Interviewer: The target is the bacterial dinitrogenase iron-molybdenum cofactor biosynthesis protein, and the starting design is an 82-residue minibinder. How does that design sit?
Target sequence: MRVAISTLGPTLDDRLDERFGRATYLLVVDPEGRHVKVVDNRTNQQAMQGAGLGAAEKVLEHKARVVLTGHLGPKAFRALHEAGIEGFDGTGMTAREALDAWRAGRLNRLGQADAHQGLG
Starting binder sequence: MNLKEILEEVFEELIREYNVKDPDLIKLLRIIMRHIYLEYAEETNLSPETRERIENELRREARRAVILFRKEDEGEDEDDDD

Predicted complex (target, then binder):
Amino acid sequence: MRVAISTLGPTLDDRLDERFGRATYLLVVDPEGRHVKVVDNRTNQQAMQGAGLGAAEKVLEHKARVVLTGHLGPKAFRALHEAGIEGFDGTGMTAREALDAWRAGRLNRLGQADAHQGLG
Amino acid sequence: MNLKEILEEVFEELIREYNVKDPDLIKLLRIIMRHIYLEYAEETNLSPETRERIENELRREARRAVILFRKEDEGEDEDDDD
């Protein structure tokens, strides 16, 4: 099982990027953070549109089933949902802190409260 | 043809059939196709009947996604950031 984390830098000690689609990097890791694959997300970061969907495509390609980020827009949330991928809020943490907190069950799921009001 | 190639052909057919031009809808359909592919990628026993069932699953899910996307298209918030 793999976890994708949106980050400002290429290591687990870098801060989590609150943006999902426009994140600088996606780190794809095992739940214990022992094997880190760095995915450059600059193509989506610089996209005129569809960045959230493009990032969701990368997460699926790398077989992640969990996303740690700060915000998911409705289109990104829908795409992750269609792919069976859950999002969690790691705002204010490093990637390692977010991974540890997620493993401990301490992170809130993203989109559940937001989707309650704006789900089409 | 292998399953990946088959699903990519169905994907292209669906793009043409529904005259899909919206880049976001194209990406969503690709995500659906790839998810279905990954559900079956480890299977070594793909009879023609099983392949047809998988293709029809893609067609069904894609049609649903197109209909829903176009109904919700009145939203202009441009959620491509996240």

Designer: Mostly through its second and third helices. On helix 2, the binder's D24 packs against the target's L53 and forms a salt bridge with K75, K27 also packs on L53, R30 pairs with E57, H35 lies against A83, and L38 covers L60. On helix 3, R64 pairs with the target's E82, though the binder's E61 puts a like charge near that same residue. The acidic tail, D79 to D82, reaches a separate patch around the target's R22 and G73. All of this, structures and outcomes alike, comes from computer models; nothing here has been tested at the bench.

Interviewer: The first step is I32L, on helix 2. What does I32 do beforehand?

Designer: It makes only slight contact with the target's E82. With leucine there, the design ranks worse, so I32 stays. The model gives no reliable placement for L32. Both side chains are greasy and similar in size, so the contacts don't explain the loss.

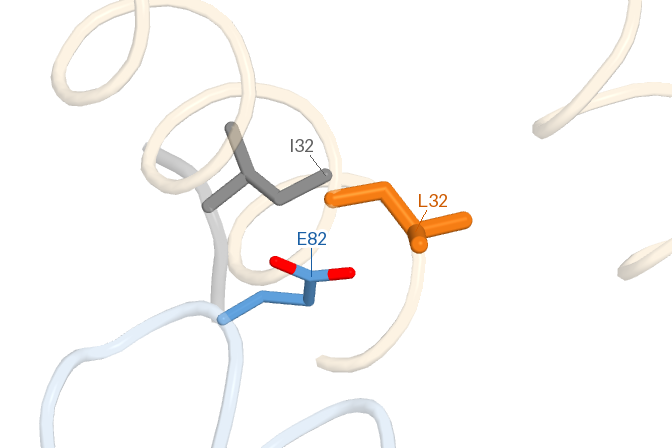
Close-up of I32L, with the old side chain in gray, the new one in orange and the target's E82 in blue. The close-ups each come from a single predicted structure, whose polar contacts are dashed; a bond that most other predictions lack is treated as absent in the text.

Interviewer: Next is H35R, also on helix 2. What is there to lose?

Designer: H35 packs on the target's A83. The predicted gain from arginine is large, and H35R is carried forward. R35 keeps the packing on A83 and adds a hydrogen bond to the backbone of E82. Nearby, the binder's L28 and I31 now pack on E82, and I31 also reaches A83. A likely reason is that the longer, charged side chain can reach a polar partner while still covering the alanine.

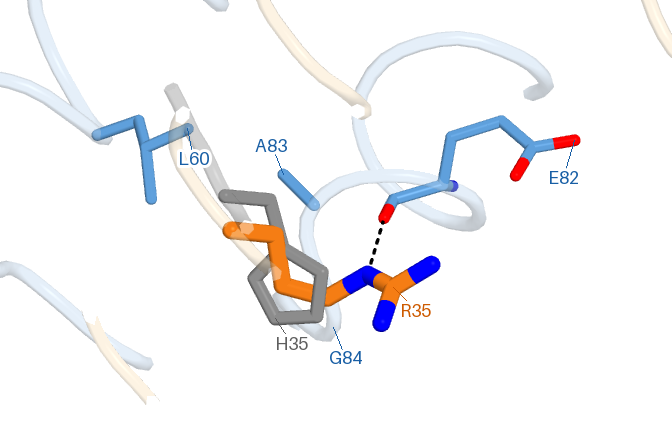
Close-up of H35R beside the target's L60, E82, A83 and G84.

Interviewer: The next step moves to the tail, with D82N. Does that aspartate matter?

Designer: On paper it is busy: D82 packs on the target's R19 and H71 and hydrogen-bonds to the backbone of F20. Yet the predicted effect is close to nil, and the best design so far keeps D82. N82 has no lasting contact with the target, and D80 lets go of G73 and P74. Since those losses cost so little, the tail's contacts probably contribute little here.

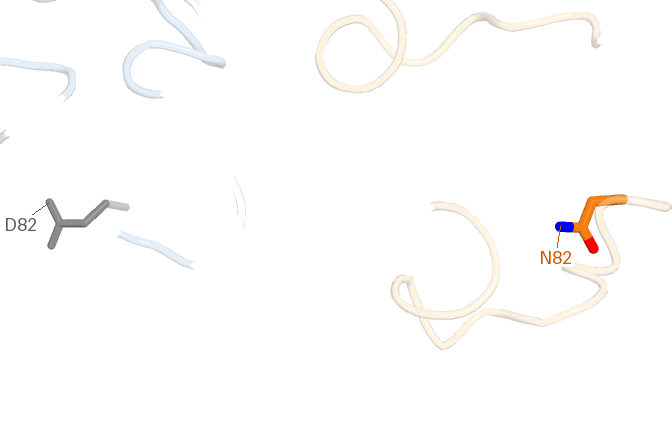
Close-up of D82N, with the old binder laid onto the new pose and no target residue near enough to be drawn.

Interviewer: Back to helix 3 for A65D. What does the alanine touch?

Designer: Just the edge of the target's R78. The change is predicted to weaken binding severely, so A65 remains. D65 does form a salt bridge with R78, but it also sits against E82, another negative charge. Meanwhile L28 loses L53, I31 loses E82 and D80 loses P74. Repulsion from E82 may outweigh the new pairing.

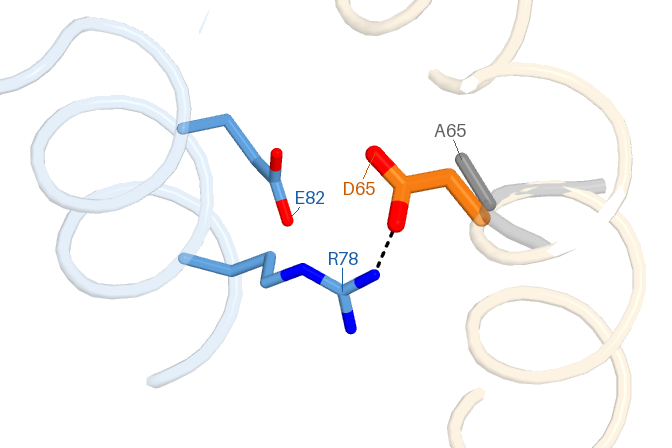
Close-up of A65D beside the target's R78 and E82.

Interviewer: Now three changes arrive together: D22F, D24E and I32T. Where do they fall?

Designer: D22 is in a loop and has no steady contact. D24 packs on the target's L53 and pairs with K75, while I32 packs on E82. The combination ranks far worse and is dropped. The model finds no trustworthy placement for any of the three new side chains, so there are no new contacts to interpret. I32 has already proved sensitive when changed alone, but this step cannot divide the blame.

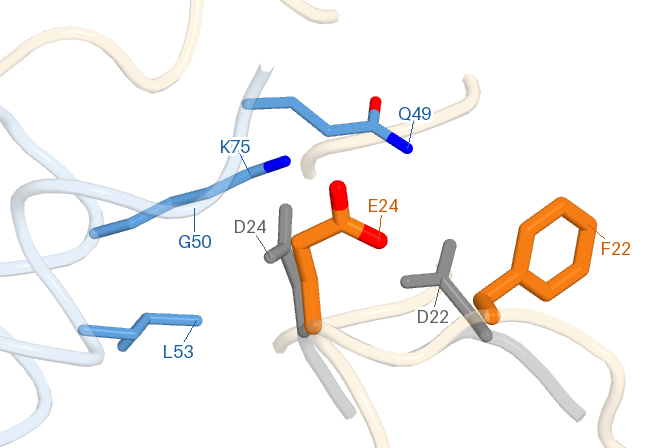
Close-up of D24E and D22F near the target's Q49, G50, L53 and K75.

Interviewer: E72I is a single change on helix 3. Does the glutamate have a partner?

Designer: Only a loose one, a light contact with the target's R78. The predicted effect of isoleucine is negative, and E72 is retained. I72 touches R78 just as lightly, so the contact itself hardly changes. What disappears is a negative charge near a positive one, which may be the reason.

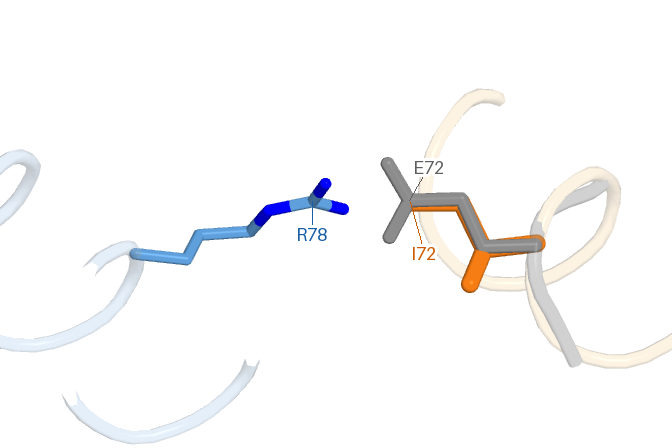
Close-up of E72I beside the target's R78.

Interviewer: Another trio follows: R34K, F69W and D81P. What do the old residues offer?

Designer: R34 packs on the target's L60, F69 grazes K75, and D81 packs on R22 and forms a salt bridge with it. Together, the changes are predicted to make the design bind more tightly, and all three join the best design so far.

Interviewer: What replaces those contacts?

Designer: K34 packs on the target's E57 and forms salt bridges with both E57 and E61. W69 packs on K75 and R78, while P81 gives up R22 and rests on G73. There are costs: K27 loses its hydrogen bond to the backbone of G50 and its packing on E57, and R30 loses its salt bridge with E57. A positive charge facing two acids, and a broad aromatic ring over long basic side chains, are both plausible sources of the gain, but no share can be assigned.

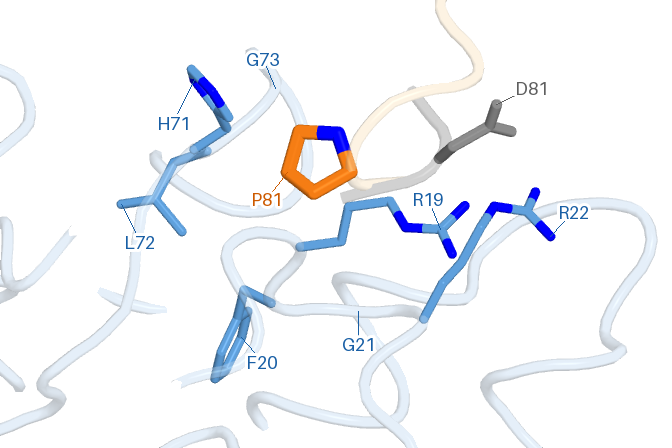
Close-up of D81P near the target's R19, F20, G21, R22, H71, L72 and G73.

Interviewer: The next step is E42G, V66T and L68E. Is any of those at the interface?

Designer: Only L68, which lightly touches the target's R78; E42 and V66 have no steady contact. The trio ranks better, and it is carried forward whole. E68 forms a salt bridge with R78, although it also places a like charge near E82. Elsewhere, R64 gains a salt bridge with E82, and the backbone of A65 hydrogen-bonds to R78. Swapping a greasy side chain for an acid beside an arginine is a sensible explanation, but the changes are not tested apart.

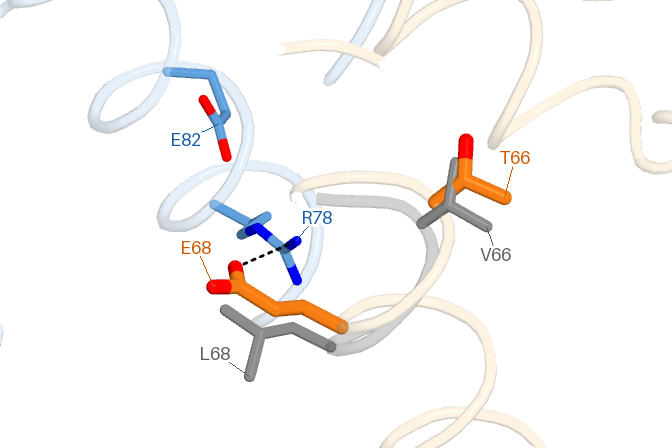
Close-up of L68E and V66T beside the target's R78 and E82.

Interviewer: Then come A41E, E78Y and D80S, all in loops. What are they touching?

Designer: Nothing steadily, in the best design so far. The prediction barely moves, and none of the three is adopted. E41 does gain a salt bridge with the target's K63, while Y78 and S80 find no partner. That new pairing may be too peripheral to count for much.

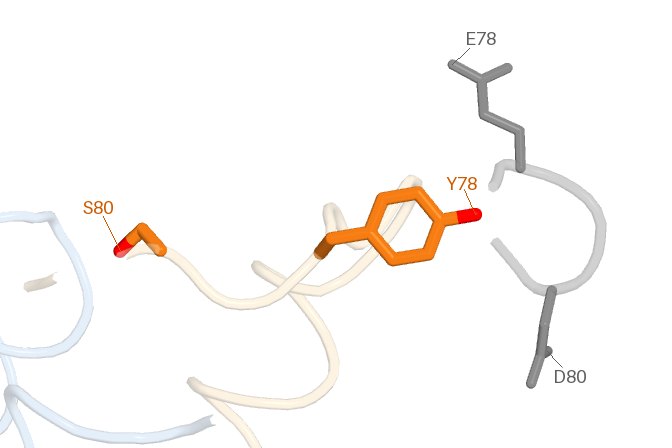
Close-up of D80S and E78Y, with the old binder laid onto the new pose and no target residue near enough to be drawn.

Interviewer: I31N is a single change in the middle of helix 2. What surrounds it?

Designer: I31 packs on the target's L53, E57 and A83. Asparagine there brings a large predicted loss, so I31 stays. N31 keeps only E57, and K34 loses its packing on E57 as well. The probable reason is that a smaller, polar side chain cannot fill a greasy contact.

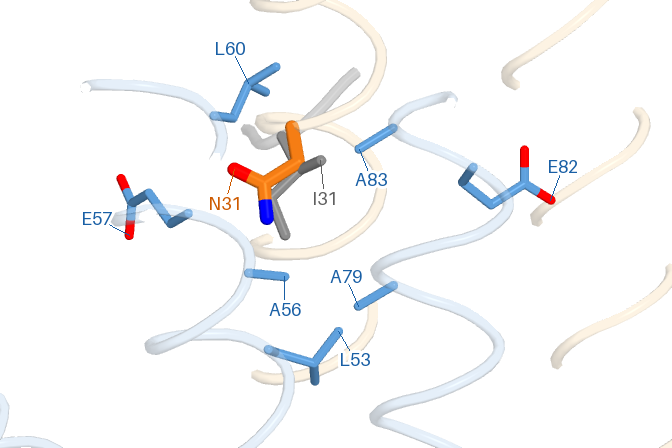
Close-up of I31N among the target's L53, A56, E57, L60, A79, E82 and A83.

Interviewer: The following step combines L28E, R30V and E68Q. What do they replace?

Designer: L28 packs on the target's L53, R78, A79 and E82. R30 lightly touches E57, and E68 pairs with R78. The set is predicted to bind far more weakly, and it is rejected. E28 forms a salt bridge with R78 but loses A79 and brings a like charge close to E82. V30 still only brushes E57, and Q68 keeps just a light touch on R78. The whole binder also shifts on the target, losing K34's packing on E57 and A65's backbone hydrogen bond to R78. Putting a charge in place of a greasy leucine is one likely cause, though not an isolated one.

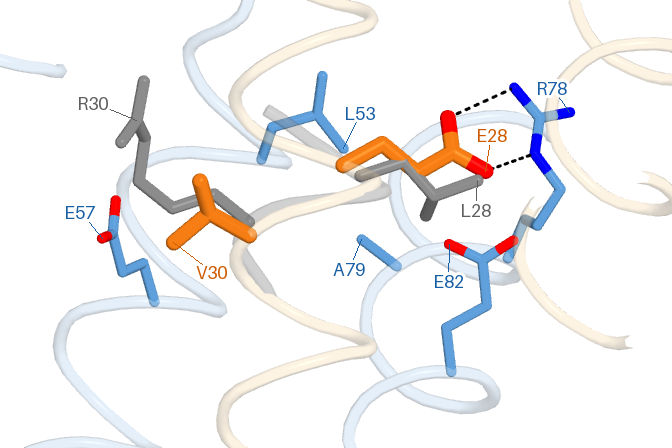
Close-up of L28E and R30V near the target's L53, E57, R78, A79 and E82.

Interviewer: K21T is in the loop before helix 2. Does that lysine reach the target?

Designer: Not steadily. The predicted result is essentially unchanged, and K21 stays in place. T21 has no steady contact either, which fits a position outside the interface.

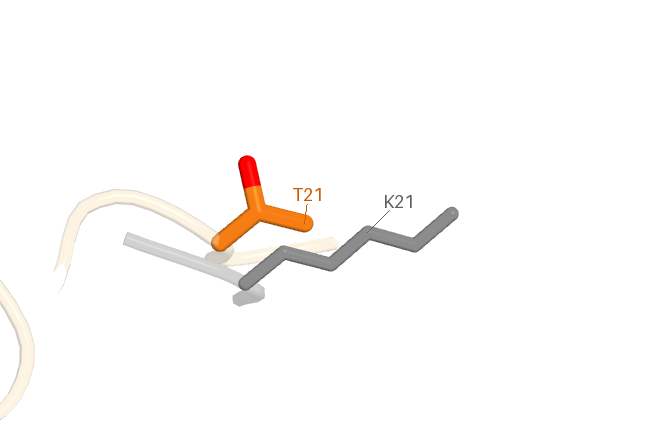
Close-up of K21T, with no target residue near enough to be drawn.

Interviewer: Next, L28S, L38H and E72R are made together. What is at stake?

Designer: L28 has its four partners, L38 packs on the target's L60, and E72 now forms a salt bridge with R78. The combination ranks far worse, leaving the best design so far as it was. No dependable placement emerges for S28, H38 or R72. Two greasy side chains become polar and an acid facing an arginine becomes basic, so any of them could contribute.

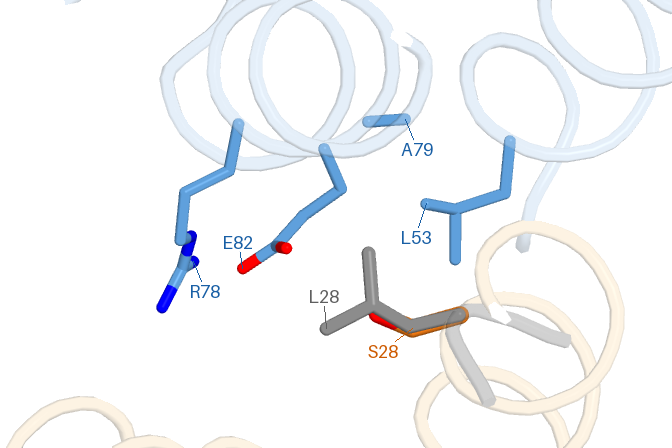
Close-up of L28S near the target's L53, R78, A79 and E82.

Interviewer: A41E returns, this time alone. Does isolating it tell us more?

Designer: A41 still has no steady contact. Again there is no meaningful predicted change, and A41 is kept. E41 forms the same salt bridge with the target's K63, so the pairing adds little even by itself, perhaps because it lies at the margin.

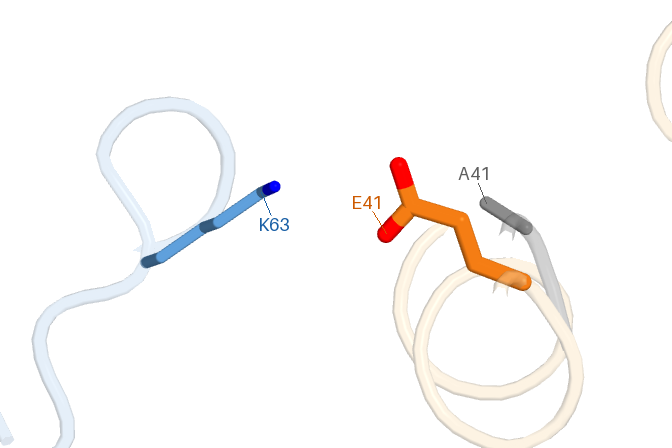
Close-up of A41E beside the target's K63.

Interviewer: Three tyrosines come next: D24Y, L38Y and E68Y. What do they displace?

Designer: D24 hydrogen-bonds to the target's Q49, packs on L53 and pairs with K75. L38 packs on L60, and E68 pairs with R78. The predicted loss is large, and the tyrosines are discarded.

Interviewer: Do they make no contacts?

Designer: They make plenty. Y24 packs on Q49, G50 and L53, Y38 on L60 and K63, and Y68 on R78. K27 even gains a salt bridge with E57. But the salt bridges to K75 and R78 vanish, along with K34's packing on E57 and A65's backbone hydrogen bond. Added aromatic surface probably does not repay the lost charge pairs.

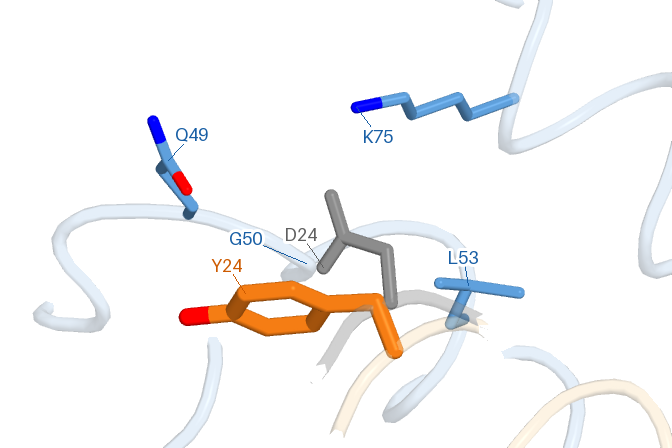
Close-up of D24Y near the target's Q49, G50, L53 and K75.

Interviewer: D24E, R64K and E72D all preserve charge. What are the original pairings?

Designer: D24 pairs with the target's K75, R64 with E82, and E72 with R78. Even so, the trio ranks worse and is not kept. E24 retains K75 and gains contacts at G50, and D72 still pairs with R78, but K64 has no steady contact. The lost salt bridge to E82 is the clearest suspect, though the other two changes may matter.

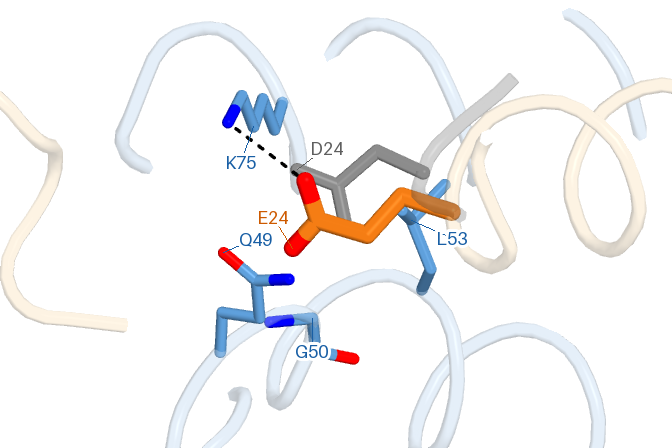
Close-up of D24E near the target's Q49, G50, L53 and K75.

Interviewer: And K34Q, R35Q and A65E?

Designer: K34 pairs with the target's E57 and E61, R35 hydrogen-bonds to the backbone of E82, and A65 uses its own backbone to bond to R78. The step is predicted to be strongly harmful, and it is turned down. None of the new side chains gets a reliable placement. Two positive charges disappear near an acidic surface and a negative one arrives near E82, which is a reasonable but unseparated explanation.

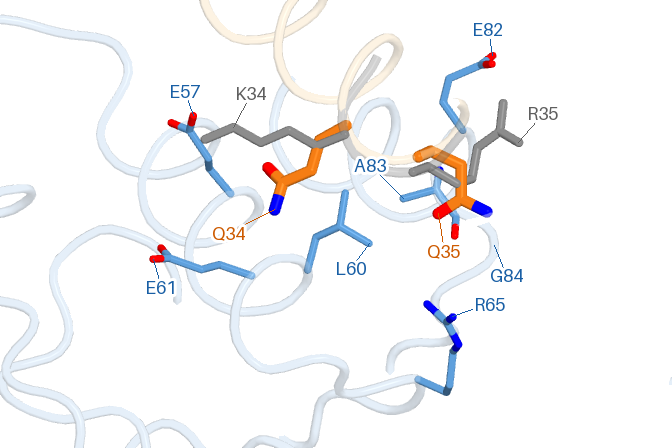
Close-up of R35Q and K34Q near the target's E57, L60, E61, R65, E82, A83 and G84.

Interviewer: So which design finishes on top?

Designer: The one carrying H35R, then R34K, F69W and D81P, then E42G, V66T and L68E. It ranks far better than the start.
Final binder sequence: MNLKEILEEVFEELIREYNVKDPDLIKLLRIIMKRIYLEYAGETNLSPETRERIENELRREARRATIEWRKEDEGEDEDDPD

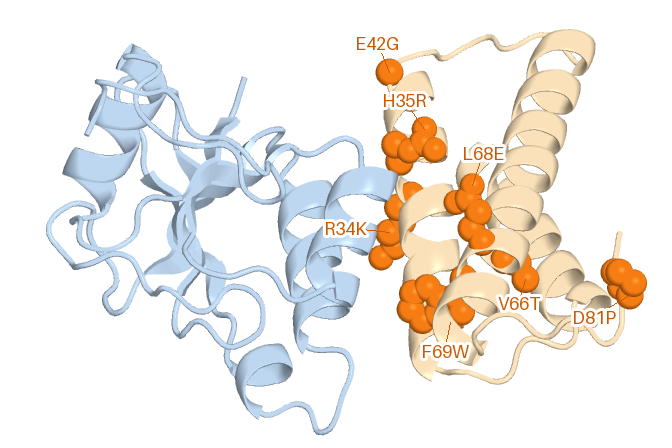
The whole final complex, with the target in pale blue, the binder in pale orange and the side chains that differ from the start as orange spheres.

Interviewer: What does this target want from a binder?

Designer: The predictions favor a greasy strip on helix 2, flanked by charges that answer the target's own. I31 should stay greasy, as its solo change shows; L28 and L38 probably should too, though their replacements are only tried in combinations. I32 is fussy even about leucine. Position 35 favors arginine, clearly over histidine, and K34 suits the acids E57 and E61, though it arrives with other changes.

On helix 3, E68 and E72 face the target's R78, and R64 answers E82. Losing the acid at 72 hurts on its own, while the evidence at 68 and 64 is mixed in with other changes. D24 looks best left as the partner of K75, with the same caution. W69 is a promising cover for K75, but its share of the gain is unknown.

What to avoid is a polar side chain in the greasy strip, or an acid at position 65, where aspartate alone is predicted to be very costly despite pairing with R78. One new salt bridge does not guarantee a gain. Positions 21, 41 and 82 tolerate the changes tried there, so the predictions favor spending effort on the two helices first.